The target is a SnoaL-like domain-containing protein from Actinomycetes.

Target sequence: MDHLSRLVAVEEVRRVMARYVYNADHHRWDDLAALFTPDAPFTAYAVDGTVQAQMTGRDDIAQQLKSRNDPDSVLVHHLFSSEVDIEPEDSATGVWAMEDVVTRPSASEGEPTGMHGYGHYRVRFARLDGRWAIAELRITRLRLDWTR

Starting minibinder sequence: MPLSEEERRERRRRRRELERDLVEALRLYASGKLDREQLREKFRKLIAGNPTMDWEELEEVFRRALARAGGIDSEEEREKLLKMFKRVFQTNVV

This is the structural model for those sequences.
């Protein structure tokens, strides 16, 4: 692959993750799930490294993310620095530093009103039918602060 | 997509274990042997032990556990505990 084609592929892969967080912030769970390959695993880890959630495939991802995020929740996801490697056979990997802030307007007394998380998206990609898709997503968490 | 018979048996076993552990945690809370933060941490670990369960399944198991545990007299308090359980489920995923 020449250098220009590699740079274009890197930009396309980064655009997939930009669409991921945009769709998450707007509760567009079906559109978010469509960014994945049909059978992609999605695993979220807690700060202590235990598995918090494990989903497989578009329907499971959309359904579980919808149930995990009340419609009135305010979600903000920011992507920061990333490292992306274009690999042989229409594949890529990448790691994004990220933060997320969730606010829950309907929180009950004594319940946290939200959270602020810090971690990484660790992603494998595959190019299928001329488009890059998420073939596996792992979310690792370094820190989670609760908001009162 | 339908689960195999082996997968269905494993899910039934995991549901029974989860219900049993939730009943124990709820009884400890109702008797004052756990405070609210300790209960939340137990919920976190139990949910983490069942990472493929969706909310519909978790809610069903939790409501059964509430009914079996006893000692939580008001419907208002039971709904607050269910909401706490849901909030733990809703953590750290997107």
């Amino acid at each position: 692959m020449d250098h220009l084609s590699r740079l274009v592929a890197v930009e396309e892969v980064r655009r997939v993750m930009a669409r991921y967080v945009y769709n998450a912030d707007h509760h567009r769970w079906d559109d978010l799930a469509a960014l994945f390959t049909p059978d992609a695993p999605f695993t979220a880890y807690a700060v202590d490294g235990t598995v918090q959630a494990q989903m497989t495939g578009r329907d499971d991802i959309a359904q579980q993310l919808k149930s995990r995020n009340d419609p009135d929740s305010v979600l903000v996801h920011h992507l920061f620095s990333s490292e992306v490697d274009i690999e042989p056979e229409d594949s890529a990997t990448g790691v994004w530093a990220m933060e997320d802030v969730v606010t829950r307007p309907s929180a009950s007394e004594g319940e946290p009103t939200g959270m602020h998380g810090y971690g990484h998206y660790r992603v494998r990609f595959a190019r299928l039918d001329g488009r890059w898709a998420i073939a596996e997503l792992r979310i690792t968490r370094l820190r989670l602060d609760w908001t009162r | 997509m339908p689960l195999s018979e082996e997968e269905r048996r494993e899910r039934r076993r995991r549901r029974r274990e989860l219900e049993r552990d939730l009943v124990e945690a709820l009884r400890l809370y109702a008797s004052g042997k756990l405070d609210r933060e300790q209960l939340r941490e137990k919920f976190r670990k139990l949910i983490a032990g069942n990472p493929t369960m969706d909310w519909e399944e978790l809610e069903e198991v939790f409501r059964r556990a509430l009914a079996r545990a006893g000692g939580i007299d008001s419907e208002e308090e039971r709904e607050k505990l269910l909401k706490m359980f849901k909030r733990v489920f809703q953590t750290n995923v997107v």

All structures and outcomes here are computed predictions, and none has been checked by experiment.

## Trial 1: R44I

R44, in the binder's second helix, formed a salt bridge with target D48. With R44I, the modelled interface was essentially unchanged, and the starting design remained the incumbent, the best so far. Isoleucine made no lasting target contact, suggesting that the bridge contributed little.

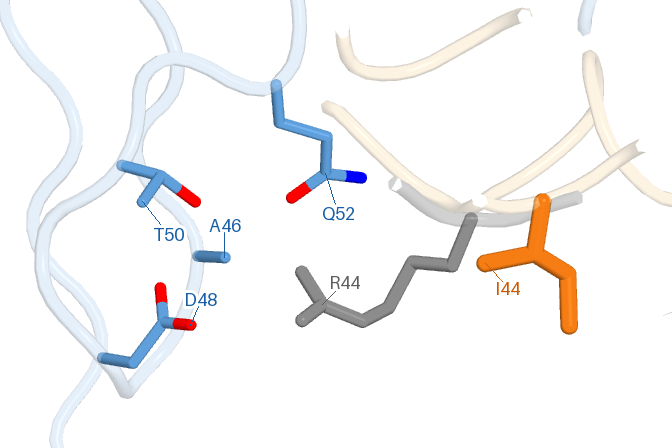
R44I beside target A46, D48, T50 and Q52, with the old side chain gray, the new one orange and target residues blue. Only one of the repeated predictions is pictured each time, with dashes for its possible hydrogen bonds; the discussion ignores those that don't recur across predictions.

## Trial 2: Q90R

Q90, in the binder's fourth helix, lay against target R68 and hydrogen-bonded to D70 and the S67 backbone. Q90R was predicted to impair binding and was dropped. Arginine kept these partners and formed a salt bridge with D70, but binder K86 lost its own bridge to D70, perhaps through competition.

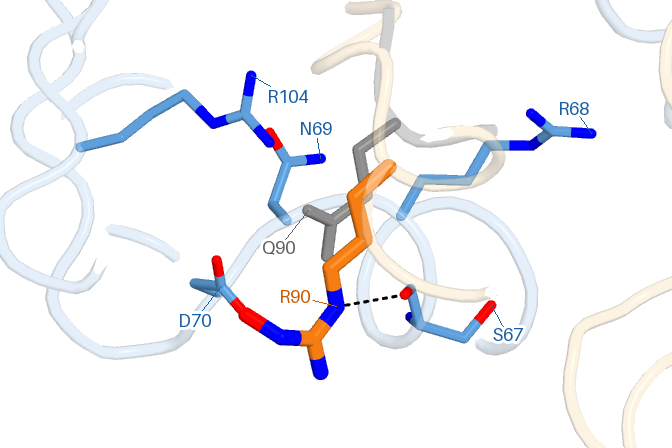
Q90R with target S67, R68, N69, D70 and R104.

## Trial 3: R40F + F89N + Q90I

Binder R40, in the second helix, grazed target G110 and P112. In the fourth helix, F89 rested against target S67 and R68, beside Q90 and its hydrogen bonds. The modelled interface deteriorated sharply, and the set was discarded. No reliable binding arrangement emerged; removing both the ring at 89 and the amide at 90 may have loosened the helix's hold.

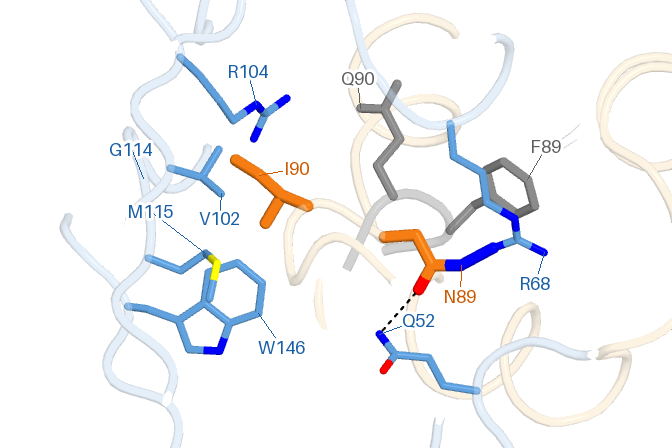
Q90I and F89N with target residues including Q52, R68, R104 and W146.

## Trial 4: V94F

The binder's C-terminal V94 touched target Y20, W29, L65 and H77, while its backbone hydrogen-bonded to Y20 and Y121. V94F improved the modelled interface and became the incumbent. The backbone bonds persisted, and the ring reached target F42, A44, A53, M55, L65, R68 and I139, probably filling this largely hydrophobic pocket better than valine.

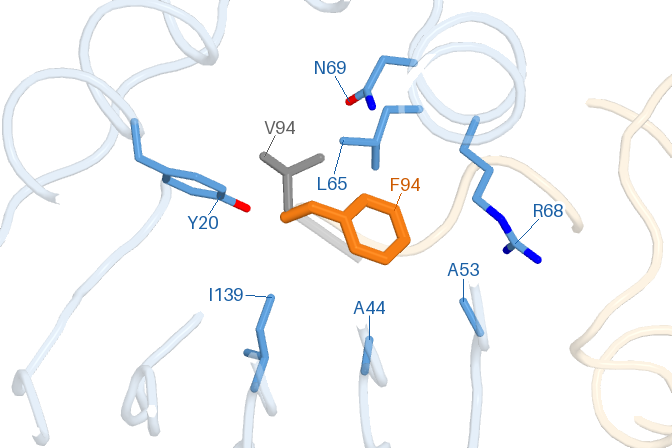
V94F among target Y20, A44, A53, L65, R68, N69 and I139.

## Trial 5: M1S + A48R + F89Y

Binder M1 had no persistent target contact, A48 in the second helix brushed target V51, and F89 leaned on S67 and R68. Together the substitutions were predicted to improve binding, and all were carried forward. Y89 kept the ring's packing and added hydrogen bonds to both partners, R48 skimmed the target around D48, and S1 stayed uninvolved. Tyrosine's combination of ring and hydroxyl is a plausible explanation, though it was not tested alone.

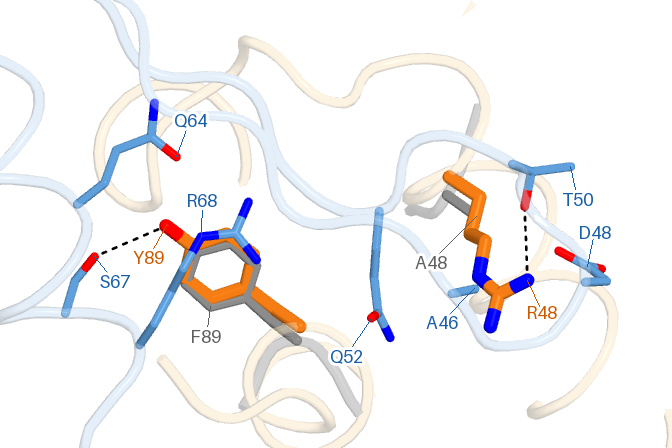
F89Y and A48R with target residues including D48, Q52, S67 and R68.

## Trial 6: K86T + T91Y + F94I

Binder K86, in the fourth helix, only grazed target S67. In the tail, T91 touched target W146 and F94 occupied the pocket. Predicted binding was severely impaired, so the incumbent stayed. T86 made no lasting contact, and Y91 reached target Q52, L144 and W146. I94 reverted to valine-like contacts with Y20, W29 and H77, so lost pocket filling may explain part of the decline.

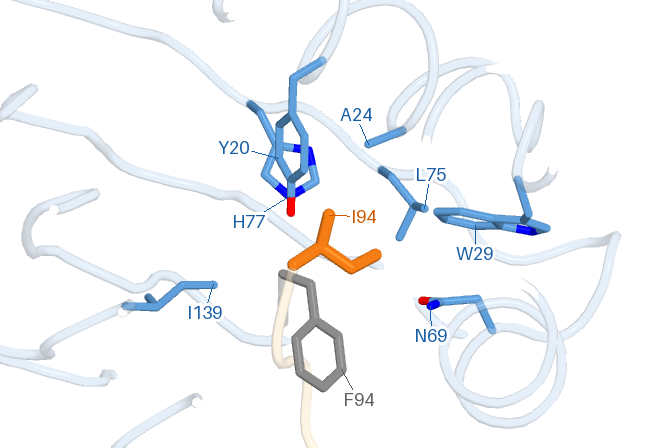
F94I with target residues including Y20, W29, H77 and I139.

## Trial 7: N92V

N92, in the binder's tail, lay against target Q52. The modelled interface improved with N92V, giving a new incumbent. Valine kept Q52 and added target M115 and W146, nonpolar neighbours that probably suited it better than an amide.

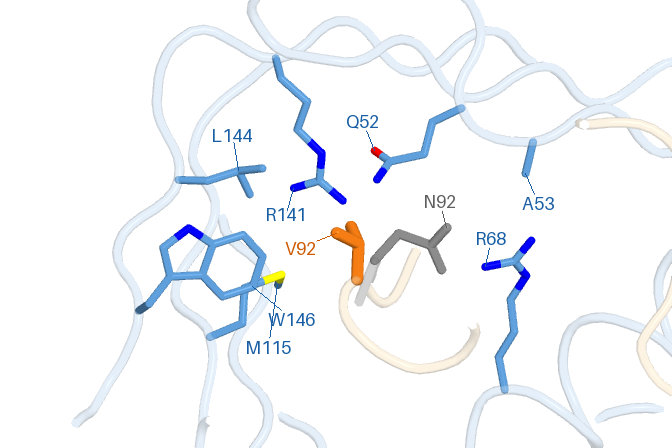
N92V with target residues including Q52, M115 and W146.

## Trial 8: Q90Y

Binder Q90 still engaged target S67, R68 and D70, and its backbone now hydrogen-bonded to R104. Q90Y was predicted to impair binding greatly and was rejected. Tyrosine preserved those interactions and added packing with R104, so its own contacts do not explain the result. Binder R48 and W55 lost contacts elsewhere, possibly because the bulkier ring shifted the binder.

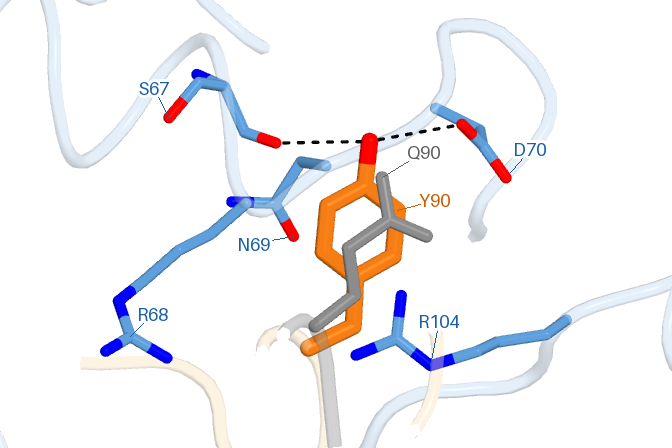
Q90Y with target S67, R68, N69, D70 and R104.

## Trial 9: T52L + K83Y + Y89Q

Binder T52, in a loop, touched target Q54; K83, in the fourth helix, hydrogen-bonded to S108; and Y89 held S67 and R68. The modelled interface deteriorated greatly, leaving the incumbent in place. The binder could not be positioned with confidence. As in trial 3, the ring at 89 had gone, but the accompanying substitutions prevent assigning it the blame.

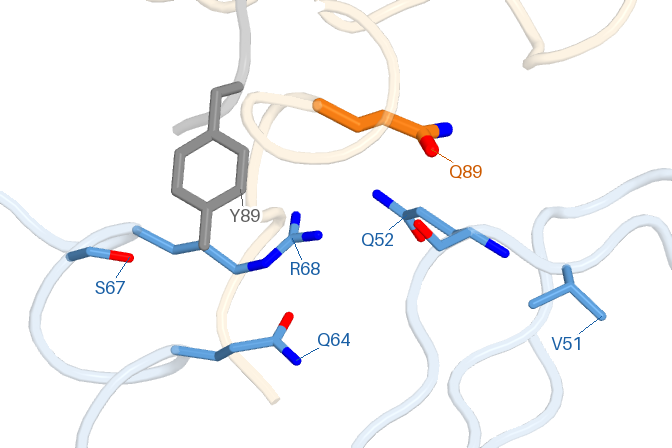
Y89Q with target V51, Q52, Q64, S67 and R68.

## Trial 10: Q90R

Q90R was tried in the updated binder, where Q90 linked target S67, R68, D70 and R104. This time predicted binding was strongly impaired, and glutamine stayed. Arginine gained the D70 salt bridge but lost the hydrogen bond to the S67 backbone, while binder W55 also left S67. The longer side chain may have fitted this polar site poorly.

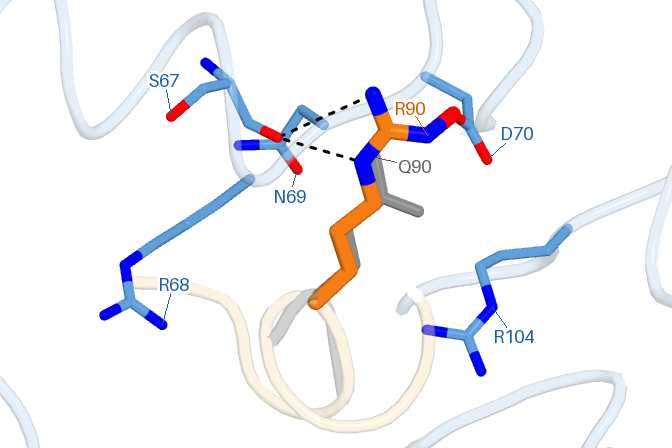
Q90R beside target S67, R68, N69, D70 and R104.

## Trial 11: W55Q + T91W + F94W

Binder W55, in the third helix, touched target S67, T91 touched W146, and F94 filled the pocket. A large deterioration of the modelled interface followed, and nothing was kept. Q55 still met S67, and W91 spread across target R104, P112 to M115, and W146. W94 retained the pocket contacts, but its backbone bonded to H77 instead of Y121. Two added tryptophans may have crowded the tail.

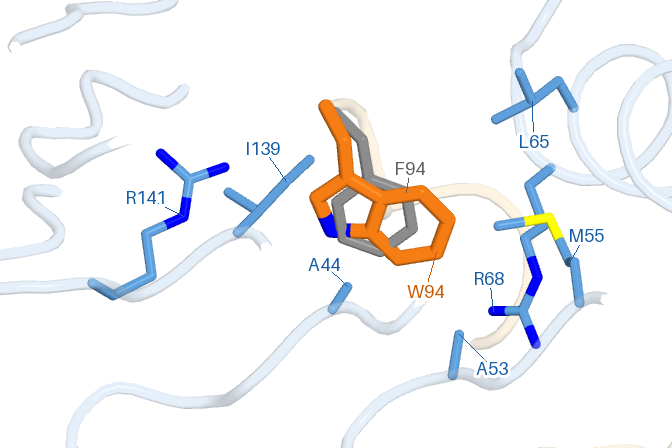
F94W with target residues including A44, M55, L65 and I139.

## Trial 12: D54N

D54, in a binder loop, hydrogen-bonded to target Q63 and touched Q64, close to the like-charged D60. D54N left predicted binding about the same and was not adopted. Asparagine kept both partners without the negative charge, suggesting that repulsion from D60 cost little.

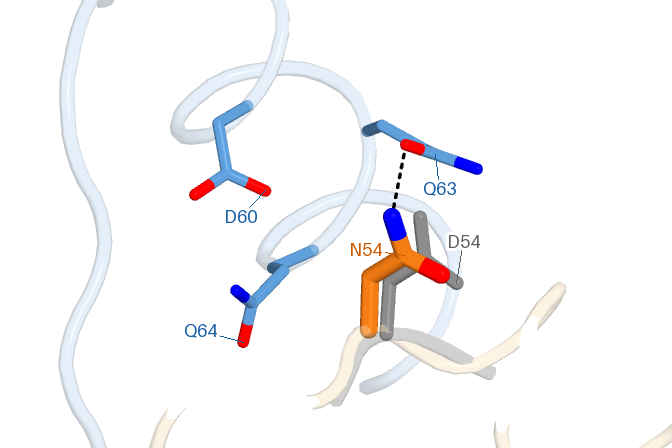
D54N with target D60, Q63 and Q64.

## Trial 13: K86F + R87W + Q90H

In the binder's fourth helix, K86 brushed target S67 and D70, R87 formed salt bridges with D70 and E111, and Q90 hydrogen-bonded to S67 and D70. The combination was predicted to impair binding markedly and was set aside. F86 made only glancing contacts, W87 lay against target R104, P112 and W146, and H90 shifted to R68 and N69. The rings probably failed to compensate for the lost polar interactions.

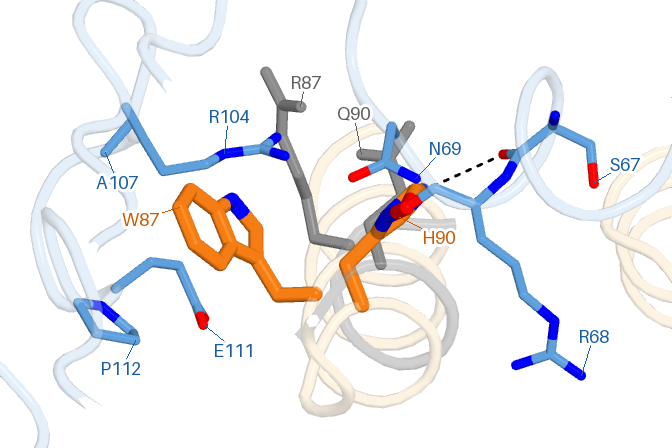
Q90H and R87W with target residues including R68, N69, R104 and P112.

## Trial 14: R87D + T91Q + V93P

Binder R87 bridged target D70 and E111 and hydrogen-bonded to S106. In the tail, T91 touched target W146, and V93 touched L75, D100 and V102. The modelled interface improved, and this design became the incumbent.

D87 formed a salt bridge with target R104 and hydrogen bonds with S108, despite the nearby negative E111. Q91 hydrogen-bonded to E111 and lay against P112 and W146. P93 met D100, M115 and L144, keeping the backbone bond to R141. Charge pairing with R104 and a stiffer tail may both have helped, but neither was isolated.

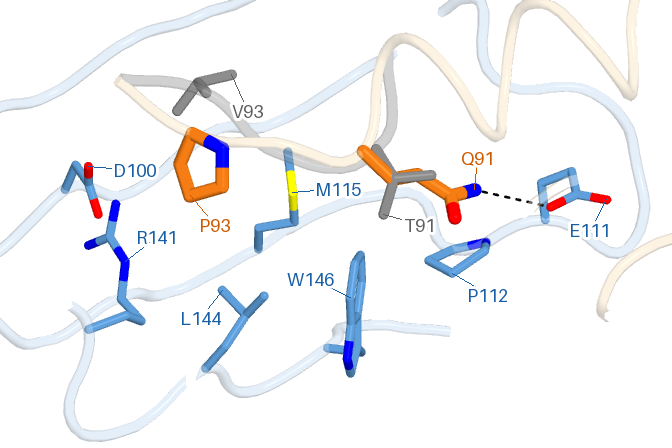
V93P and T91Q with target residues including D100, E111, M115 and W146.

## Trial 15: Q90R

Binder Q90 now hydrogen-bonded to target D70, R104 and the S67 backbone. With Q90R the modelled interface deteriorated, and the incumbent stood. Arginine again bridged to D70, but exchanged the R104 hydrogen bond for a like-charge encounter. Neutral glutamine, able to donate and accept hydrogen bonds, probably suited these oppositely charged neighbours better.

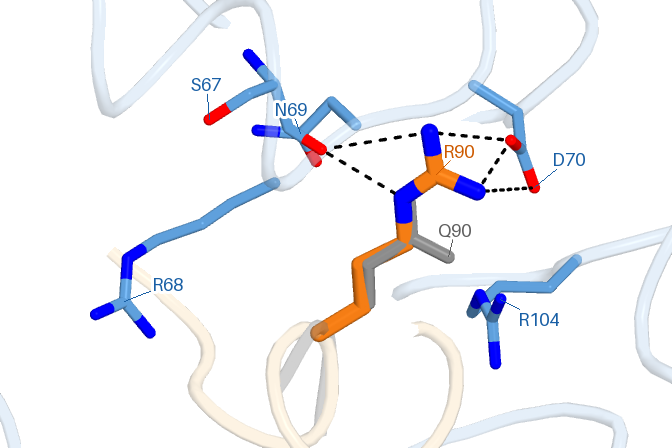
Q90R among target S67, R68, N69, D70 and R104.

## What the target wants

The best design came from trial 14 and was predicted to bind far better than the start. It carried M1S + A48R + R87D + F89Y + T91Q + N92V + V93P + V94F.

Final sequence: SPLSEEERRERRRRRRELERDLVEALRLYASGKLDREQLREKFRKLIRGNPTMDWEELEEVFRRALARAGGIDSEEEREKLLKMFKDVYQQVPF

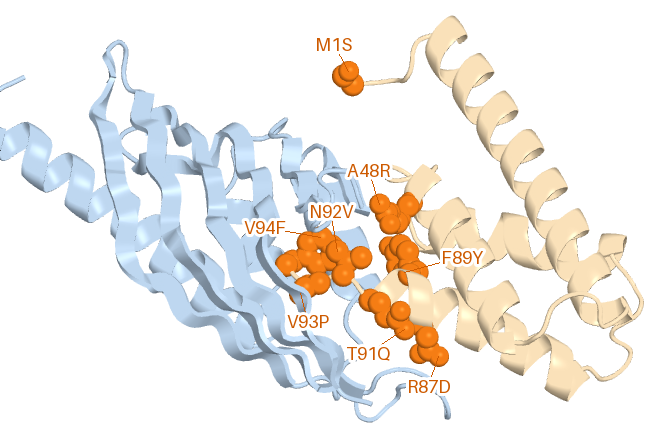
The final complex, with the target pale blue, the binder pale orange and side chains differing from the start as orange spheres.

The predictions favor an interface carried by the binder's fourth helix and tail. The best-supported choices are phenylalanine at 94 for the hydrophobic pocket, with its backbone bonded to target Y20 and Y121; nonpolar valine at 92; and glutamine at 90 between target S67, D70 and R104. Supported only in combination are tyrosine at 89 against target S67 and R68, aspartate at 87 facing R104, glutamine at 91 by E111, and proline at 93. The charges at binder positions 44 and 54 appeared dispensable.

The predictions argue against arginine or tyrosine at 90. Less certainly, since these came in groups, they disfavor losing the ring at 89, putting large aromatics at 87 or 91, and replacing F94 with isoleucine or tryptophan.